Minibinder design against a DUF7736 domain-containing protein

The binder covers a mostly helical surface on a DUF7736 domain-containing protein from Bacillota. The target's first helix offers a largely nonpolar strip with charged residues at its edges, and a neighbouring loop and later helices complete the site. All structures and binding effects described here are computed predictions, and none has been measured.

Target sequence: MTPREAIAKTESLWYEGKSPQEIVEFQLYEDRQCMPLELYQEAVVKVLGRPVFTHEYKEPEKLIAEYEAVMAADGSQSKQGHEMA

Starting design, 92 residues: MNPLFQRIIDAFMSPASMSYWPELMDEFEKAAEELKSSPDRDLFIEFLRHALRQARRALASAKRQGKGGSEEARELEEMIRRLERALRRALQ

A model of the two together, with the target as the first chain:
């Protein structure tokens, strides 16, 4: 995502009304932050069910692996509506 | 894109972030001057306004949680002051 796209995405308030899982499903895979950081970090803590420290966000591949394991164990492939544009 | 501006974007939009970096604020102020004649000036001003909106949102959130007197809130206030200064400089 380009910087201008990330700014526009944040200002669209796409994250308002989303569940923690919906937030993580989108933002965890993006290299640029598209939402308020404290709201993202709160969502990650809720989805993973544990505290997540600042240094862990520097290695997103580990967080992605953990998130995917949590989703697989939940038996949930809760398809987020691709029509939520 | 100007390399200084790219570095600022990457640092500010990082999920590994933190409340206040004097060093990053120094870079914002430097870019406000350096980008005045750059094709990137308008995007940088848009980014500055965005950064201010995010910092102000974070401060308002901290105050609603009763943390208005915290060190985090004071750092956000300082960040806002420095971003406002950078924006004034960029608009000159």
């Amino acid at each position: 995502m380009t910087p201008r796209e990330a700014i526009a995405k944040t200002e669209s308030l796409w994250y308002e009304g989303k569940s923690p899982q919906e937030i993580v499903e989108f933002q965890l895979y993006e290299d640029r932050q598209c939402m308020p950081l404290e709201l993202y970090q709160e969502a990650v803590v809720k989805v993973l069910g544990r505290p997540v420290f600042t240094h862990e966000y520097k290695e997103p591949e580990k967080l992605i692996a953990e998130y995917e394991a949590v989703m697989a164990a939940d038996g949930s492939q809760s398809k987020q509506g691709h029509e939520m544009a | 894109m100007n390399p200084l501006f790219q570095r600022i974007i990457d640092a500010f939009m990082s999920p590994a972030s933190m409340s206040y970096w004097p060093e990053l604020m120094d870079e914002f102020e430097k870019a406000a001057e350096e980008l005045k004649s750059s094709p990137d000036r308008d995007l940088f001003i848009e980014f500055l306004r965005h950064a201010l909106r995010q910092a102000r949102r974070a401060l308002a959130s901290a105050k609603r949680q009763g943390k208005g007197g915290s060190e985090e809130a004071r750092e956000l206030e300082e960040m806002i002051r420095r971003l406002e200064r950078a924006l004034r400089r960029a608009l000159q």

At the start, binder M13 lies against target A6 and R32 and forms a backbone-to-backbone hydrogen bond with target Q33. Nearby, binder I9 meets target P3 and R32, and binder D10 forms a salt bridge with that same arginine. Binder P15 and A16 reach target Y40, Q41, Y57 and K58. The binder's third helix sets L43, E46, F47, H50 and R53 along target R4, I7, T10 and E11.

Each round makes one substitution in the working design, meaning the best binder so far, and is judged against it. Substitutions always refer to binder positions.

1. M13W replaces the first-helix methionine that rests against target A6 and R32 and bonds through its backbone to target Q33. Set against the working design, the variant is predicted to bind far more weakly. It has no reliable placement on the target, so its contacts cannot be read. The rigid indole may be too bulky for a space that a flexible methionine fits.

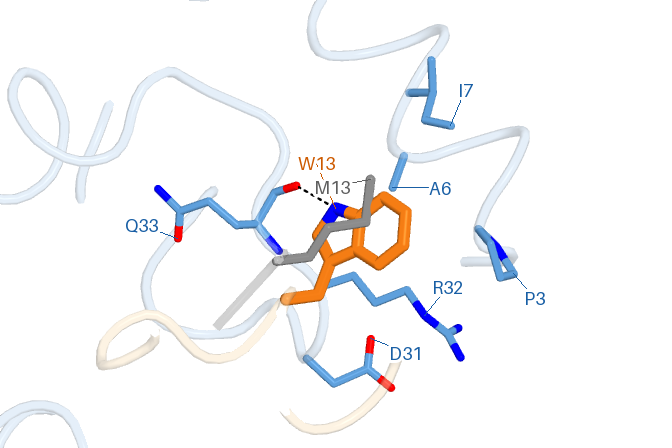
M13W, with the old side chain in gray, the new one in orange, and target residues including A6, R32 and Q33 in blue. Each close-up shows one of several predicted models, with close polar atoms joined by dashes; the text counts only contacts that most of the models share.

2. M1F changes the binder's first residue, which has no lasting contact with the target. This one counts as a large loss for predicted binding. The position of the binder becomes uncertain, and the contacts do not explain why this terminal residue has such an effect.

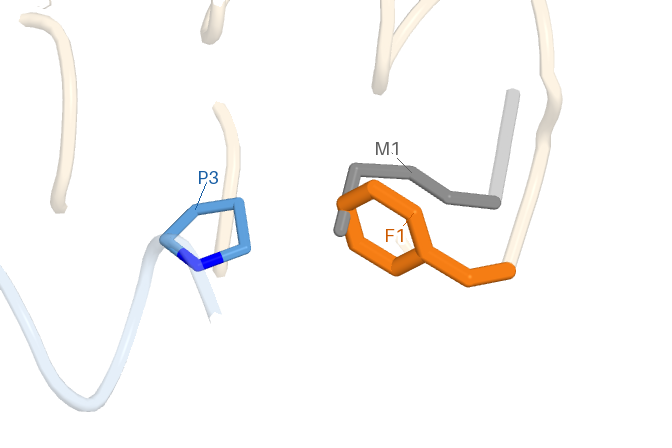
M1F beside target P3.

3. Q6N shortens a first-helix glutamine that only grazes target R32. The variant's engagement with the target is expected to fade sharply, and no dependable binding arrangement emerges. Asparagine generally suits helices less well than glutamine, so it may unsettle the helix that carries binder D10 and M13.

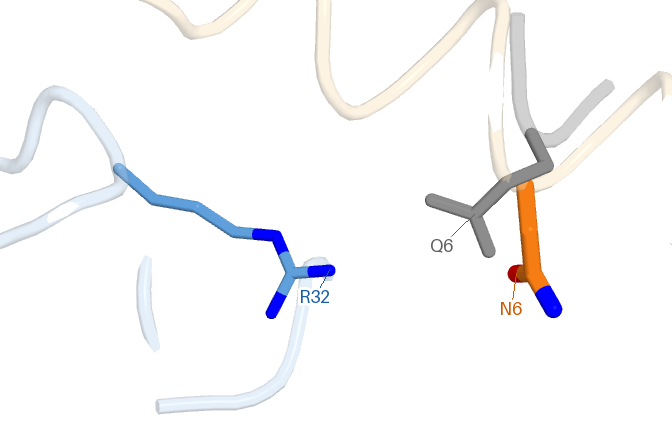
Q6N beside target R32.

4. L43F puts an aromatic ring in the third helix, where leucine leans on target R4. Compared with the working design, the variant is predicted to bind far more tightly, and L43F is carried forward. F43 touches target P3 and I7 as well as R4, while binder P15 gains contact with target Q33. The broader side chain probably covers nonpolar surface on the target's first helix that leucine leaves open.

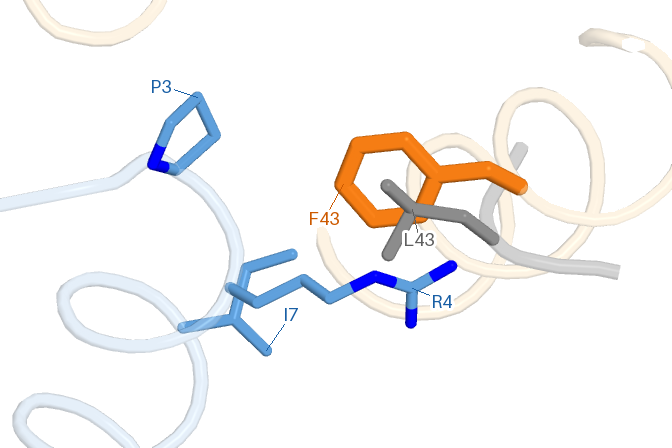
L43F with target P3, R4 and I7.

5. A16E adds an acid in the second helix, where alanine sits against target K58. The call is neutral for predicted binding, and A16 stays. E16 still touches the lysine but forms no salt bridge with it, which may be why the opposite charge brings no clear benefit.

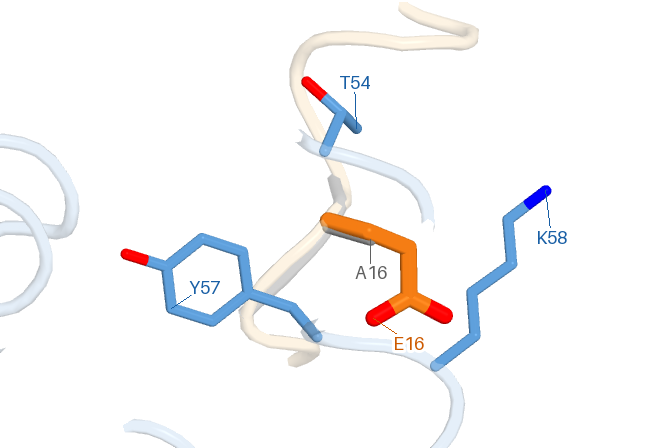
A16E with target T54, Y57 and K58.

6. Q65A trims a third-helix glutamine that makes no regular contact with the target. Modelled engagement remains about steady, and the working design is unchanged. Alanine also stays clear of the target, so this side chain seems to contribute little to the interface.

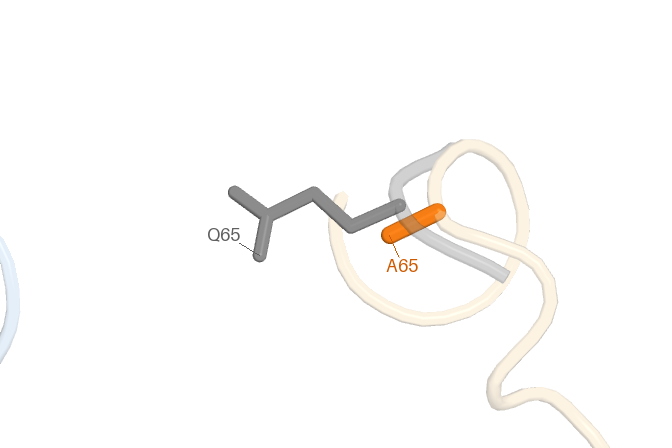
Q65A, with no target residue near enough to be drawn.

7. S14Q lengthens a loop serine that brushes target Q33 and L37. Relative to the working design, predicted binding is far weaker. Q14 finds no stable partner, and binder P15 loses its contacts with target Q33 and Y57 and its backbone hydrogen bond to target Q41. Binder S61 newly touches target E38. The longer side chain probably shifts the loop out of its seat.

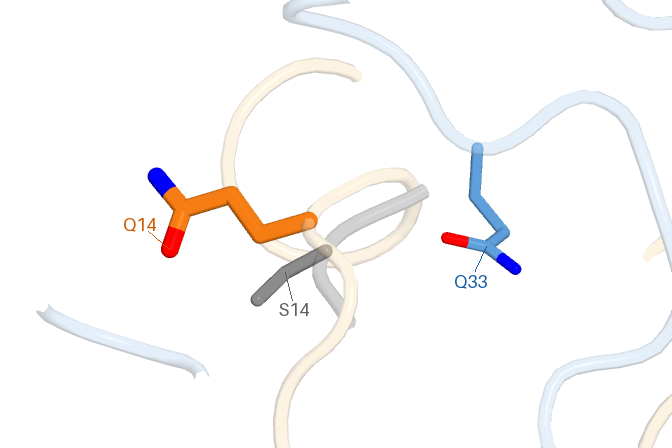
S14Q beside target Q33.

8. M13W is now made with F43 present, where methionine contacts target P3, A6 and R32 and pairs its backbone with that of target Q33. It rates as a heavy loss for predicted binding. W13 touches target P3, A6, I7, R32 and Q33 and has a hydrogen bond to the Q33 backbone. However, binder D10 loses its salt bridge with target R32, and binder P15 leaves target Q33 and Y40. The ring appears to gain its contacts by displacing its neighbours.

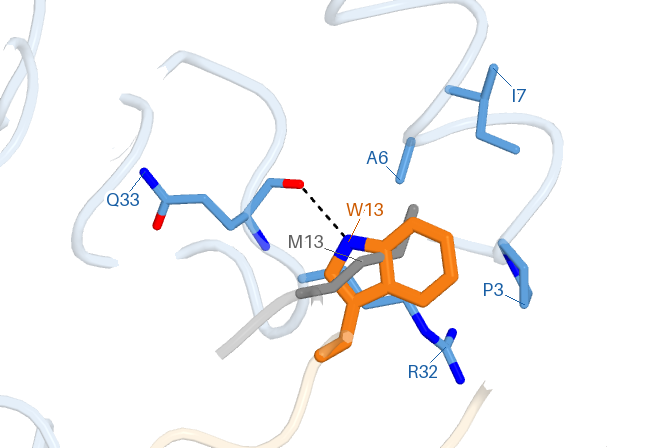
M13W with target P3, A6, I7, R32 and Q33.

9. P15L replaces the loop proline that nestles against target Q33, Y40 and Y57 and bonds through its backbone to target Q41. Engagement is expected to weaken, so P15 stays. L15 contacts target Q27, Q33 and Y40, and binder positions 14 to 16 form new hydrogen bonds with target D31. The backbone of binder M18 bonds to target K58, but binder A16 loses that lysine and binder M13 loses target R32. Without proline's constraint, the loop probably settles into a less favorable arrangement.

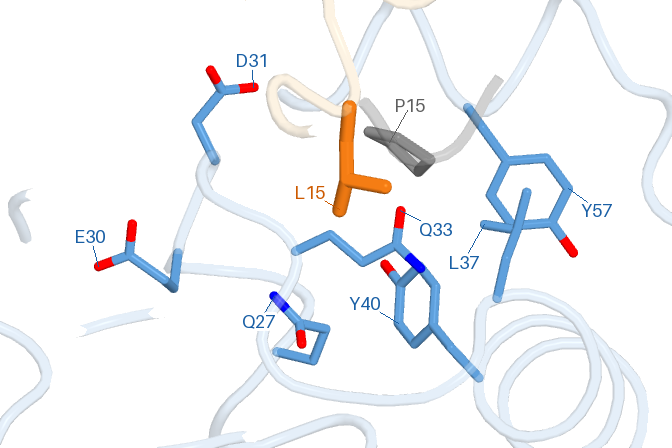
P15L with target residues including Q27, D31, Q33, Y40 and Y57.

10. R57Q removes a third-helix arginine that lies against target P36 and forms a salt bridge with target E38. The variant and the working design are predicted to bind about equally, and R57 is retained. Q57 has no persistent target contact. The lost salt bridge may be worth little, as is common for charge pairs exposed to water.

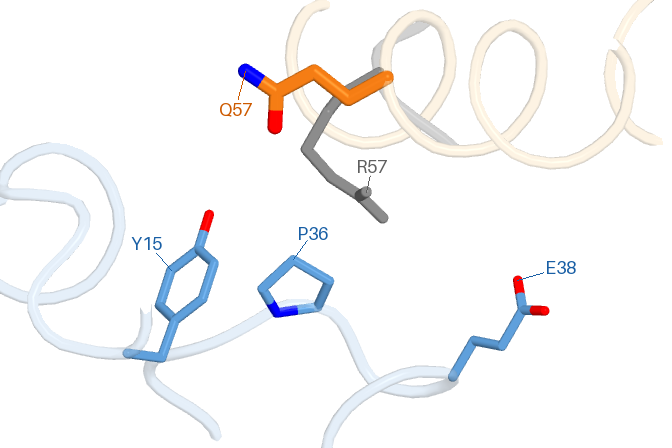
R57Q with target Y15, P36 and E38.

11. F43V puts a small branched side chain in place of the ring that spans target P3, R4 and I7. This is a major loss for predicted binding, and the binder can no longer be placed with confidence. Valine probably cannot reach across the patch, and it is also less suited to a helix. The order of phenylalanine, then leucine, then valine suggests that nonpolar coverage matters here.

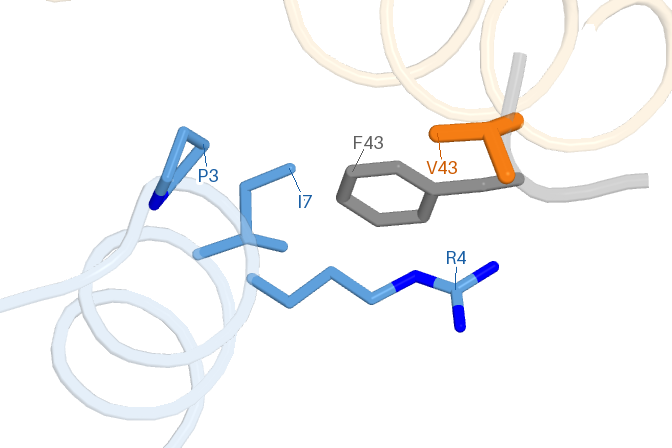
F43V with target P3, R4 and I7.

12. Q54M swaps a polar side chain for a nonpolar one in the third helix, where glutamine lightly touches target T10 and P36. Engagement is predicted to strengthen, and Q54M joins L43F in the working design. M54 settles against target T10, although binder M18 loses contact with target L37 and binder H50 loses its hydrogen bond to target E11. Methionine plausibly suits the threonine's methyl group better than an amide does.

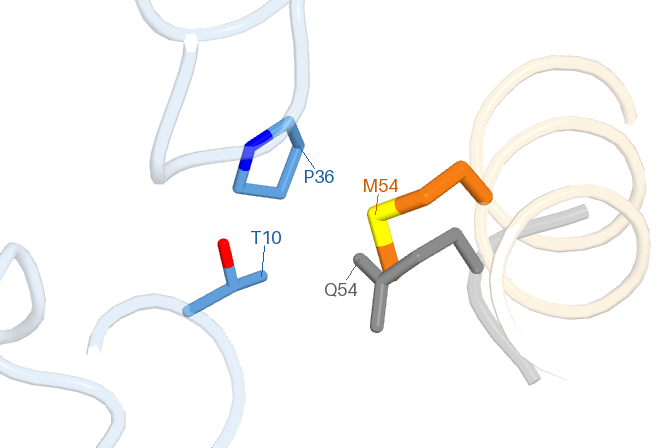
Q54M with target T10 and P36.

13. I9A shrinks a first-helix isoleucine that rests on target P3. Beside the working design, the variant is predicted to bind about the same, and I9 stays. A9 still reaches target P3, and binder M13 gains contact with target P3 and I7. The flexible methionine may make up for some of the missing bulk.

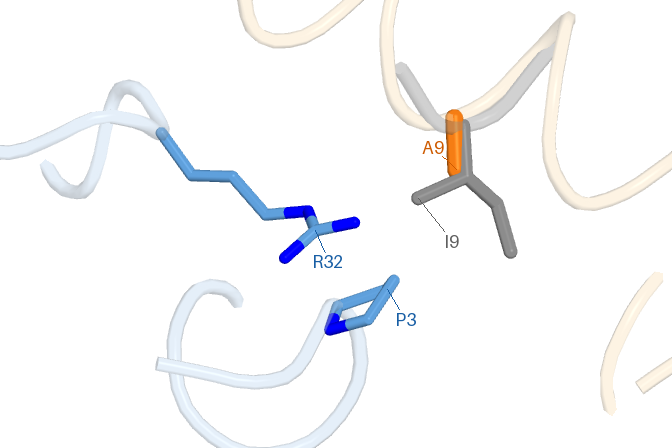
I9A with target P3 and R32.

14. Q6E places a negative charge where glutamine skims target R32. It comes out neutral for predicted binding and is not kept. E6 makes no sustained contact, even with that arginine. Glutamate preserves glutamine's length and suits a helix, which may explain the contrast with Q6N, although that round used an earlier design.

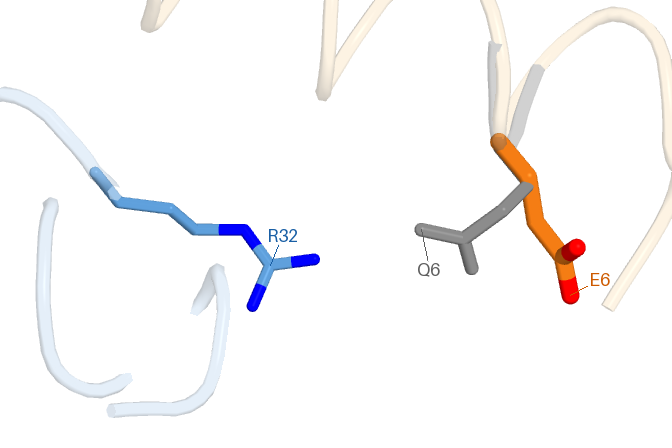
Q6E beside target R32.

15. A73G removes a fourth-helix methyl group that has no consistent target contact. Engagement is expected to hold roughly level, and A73 stays. Glycine makes no such contact either, and any added flexibility seems to be tolerated away from the interface.

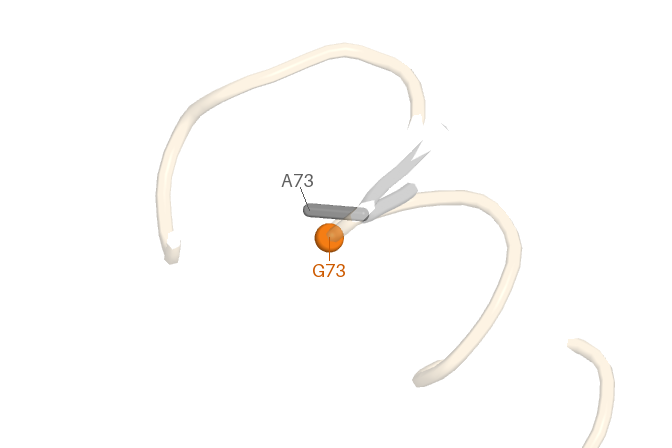
A73G, with no target residue close enough to show.

16. A58L enlarges a third-helix alanine that just reaches target E38. Against the working design, the variant is predicted to bind more weakly. L58 contacts target P36 and L39, binder H50 touches target E11 and regains its hydrogen bond to it, and binder R57 meets target L13. These gains do not explain the decline, though the added bulk might alter how the helix sits.

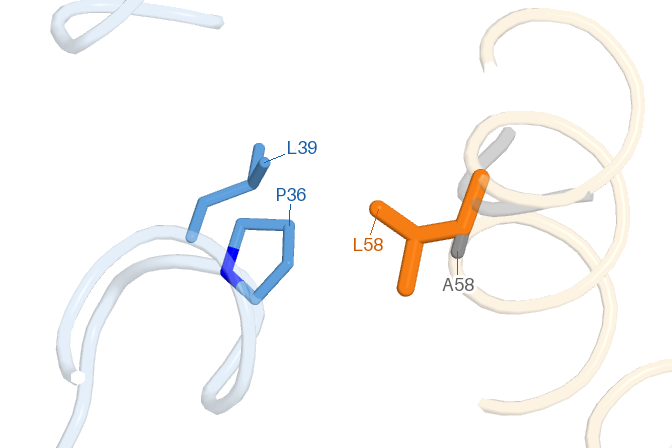
A58L with target P36 and L39, the old binder overlaid on the new pose.

17. M13S puts a small polar residue where methionine lies against target A6 and R32 and bonds to the backbone of target Q33. It counts as a large loss for predicted binding. S13 keeps only a faint contact with target Q33, without the backbone bond, and binder P15 also loses that residue. Methionine's nonpolar length probably helps hold this stretch of backbone in place.

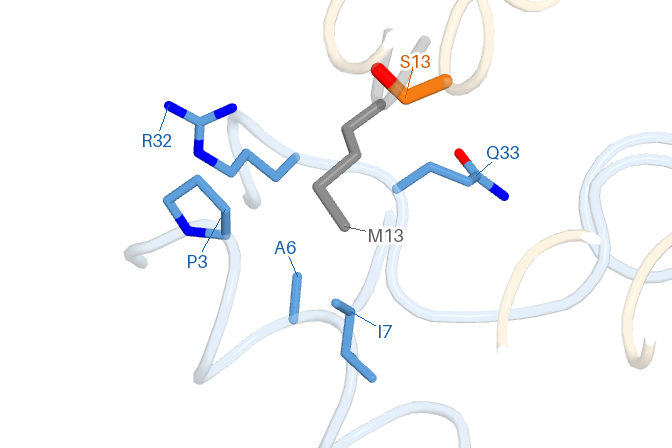
M13S with target P3, A6, I7, R32 and Q33.

18. I9L moves the branch point of the side chain that meets target P3. Modelled engagement declines. L9 keeps that contact, binder M13 gains target P3 and I7, and binder M18 gains target L37, while binder A16 loses target Y57. Since alanine is tolerated here, leucine's shape may be nudging the binder into a poorer fit, but the contacts do not settle the cause.

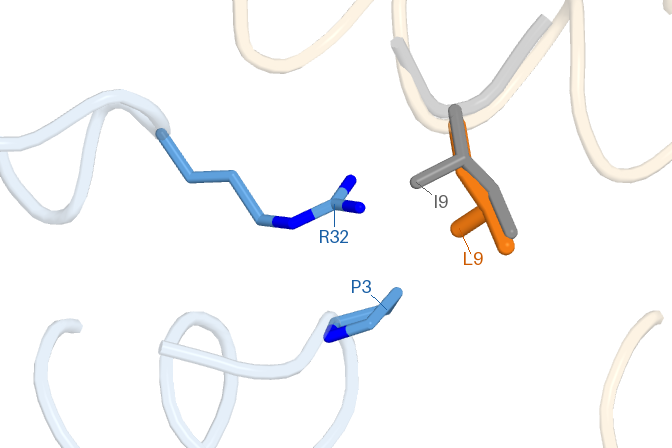
I9L with target P3 and R32.

19. M13Y brings a phenol ring to the position where methionine touches target A6 and R32 and shares a backbone hydrogen bond with target Q33. The variant is predicted to bind far more weakly than the working design, and it yields no trustworthy model of the complex. Together with tryptophan and serine, this suggests a site that needs a long side chain but accommodates rigid rings poorly.

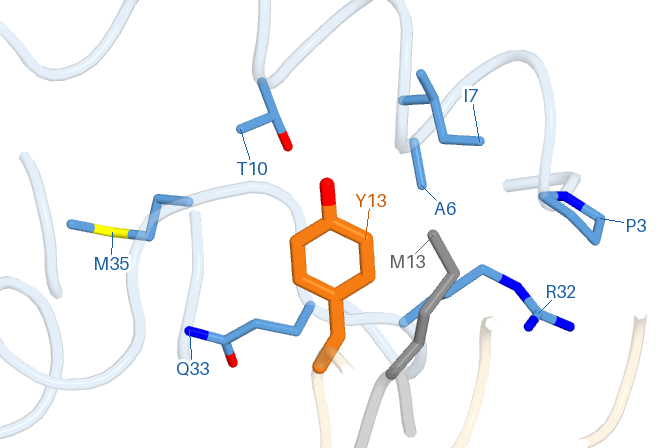
M13Y with target residues including A6, I7, T10, R32, Q33 and M35.

The best design overall is L43F/Q54M. It is predicted to bind far better than the starting design, and its interface is modelled with confidence.

Final sequence: MNPLFQRIIDAFMSPASMSYWPELMDEFEKAAEELKSSPDRDFFIEFLRHALRMARRALASAKRQGKGGSEEARELEEMIRRLERALRRALQ

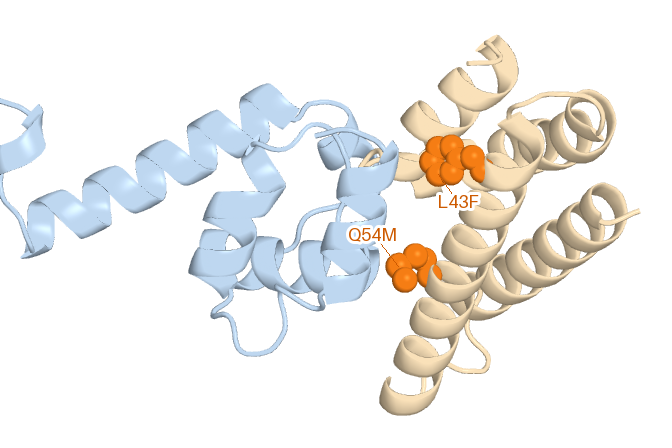
The whole final complex, with the target in pale blue, the binder in pale orange, and the substituted side chains F43 and M54 as orange spheres.

The predictions favor a binder whose third helix covers the target's first helix with nonpolar side chains. Phenylalanine at binder position 43, spanning target P3, R4 and I7, gives the largest gain, and methionine at position 54 adds to it at target T10. Binder F47 and H50 also cover target I7, flanked by salt bridges from binder E46 to target R4 and from binder R53 to target E11. These residues, like binder D10 opposite target R32, are never substituted, so their individual value is untested.

On the other part of the site, the predictions favor keeping binder M13, S14 and P15. They supply a flexible nonpolar side chain against target A6 and R32, a backbone hydrogen bond to target Q33, a small residue in the loop, and a proline against target Q33, Y40 and Y57. Acids at binder positions 6 and 16 bring no clear predicted gain despite the basic target residues nearby, and I9A, R57Q, Q65A and A73G are each tolerated.

The binder changes that the predictions disfavor are tryptophan, tyrosine or serine at 13, glutamine at 14, valine at 43, and leucine at 9, 15 or 58, along with M1F and Q6N in the starting design. Several of these add contacts and still fare worse, so extra bulk appears useful only where it covers open target surface and leaves the segment from binder D10 to A16 seated.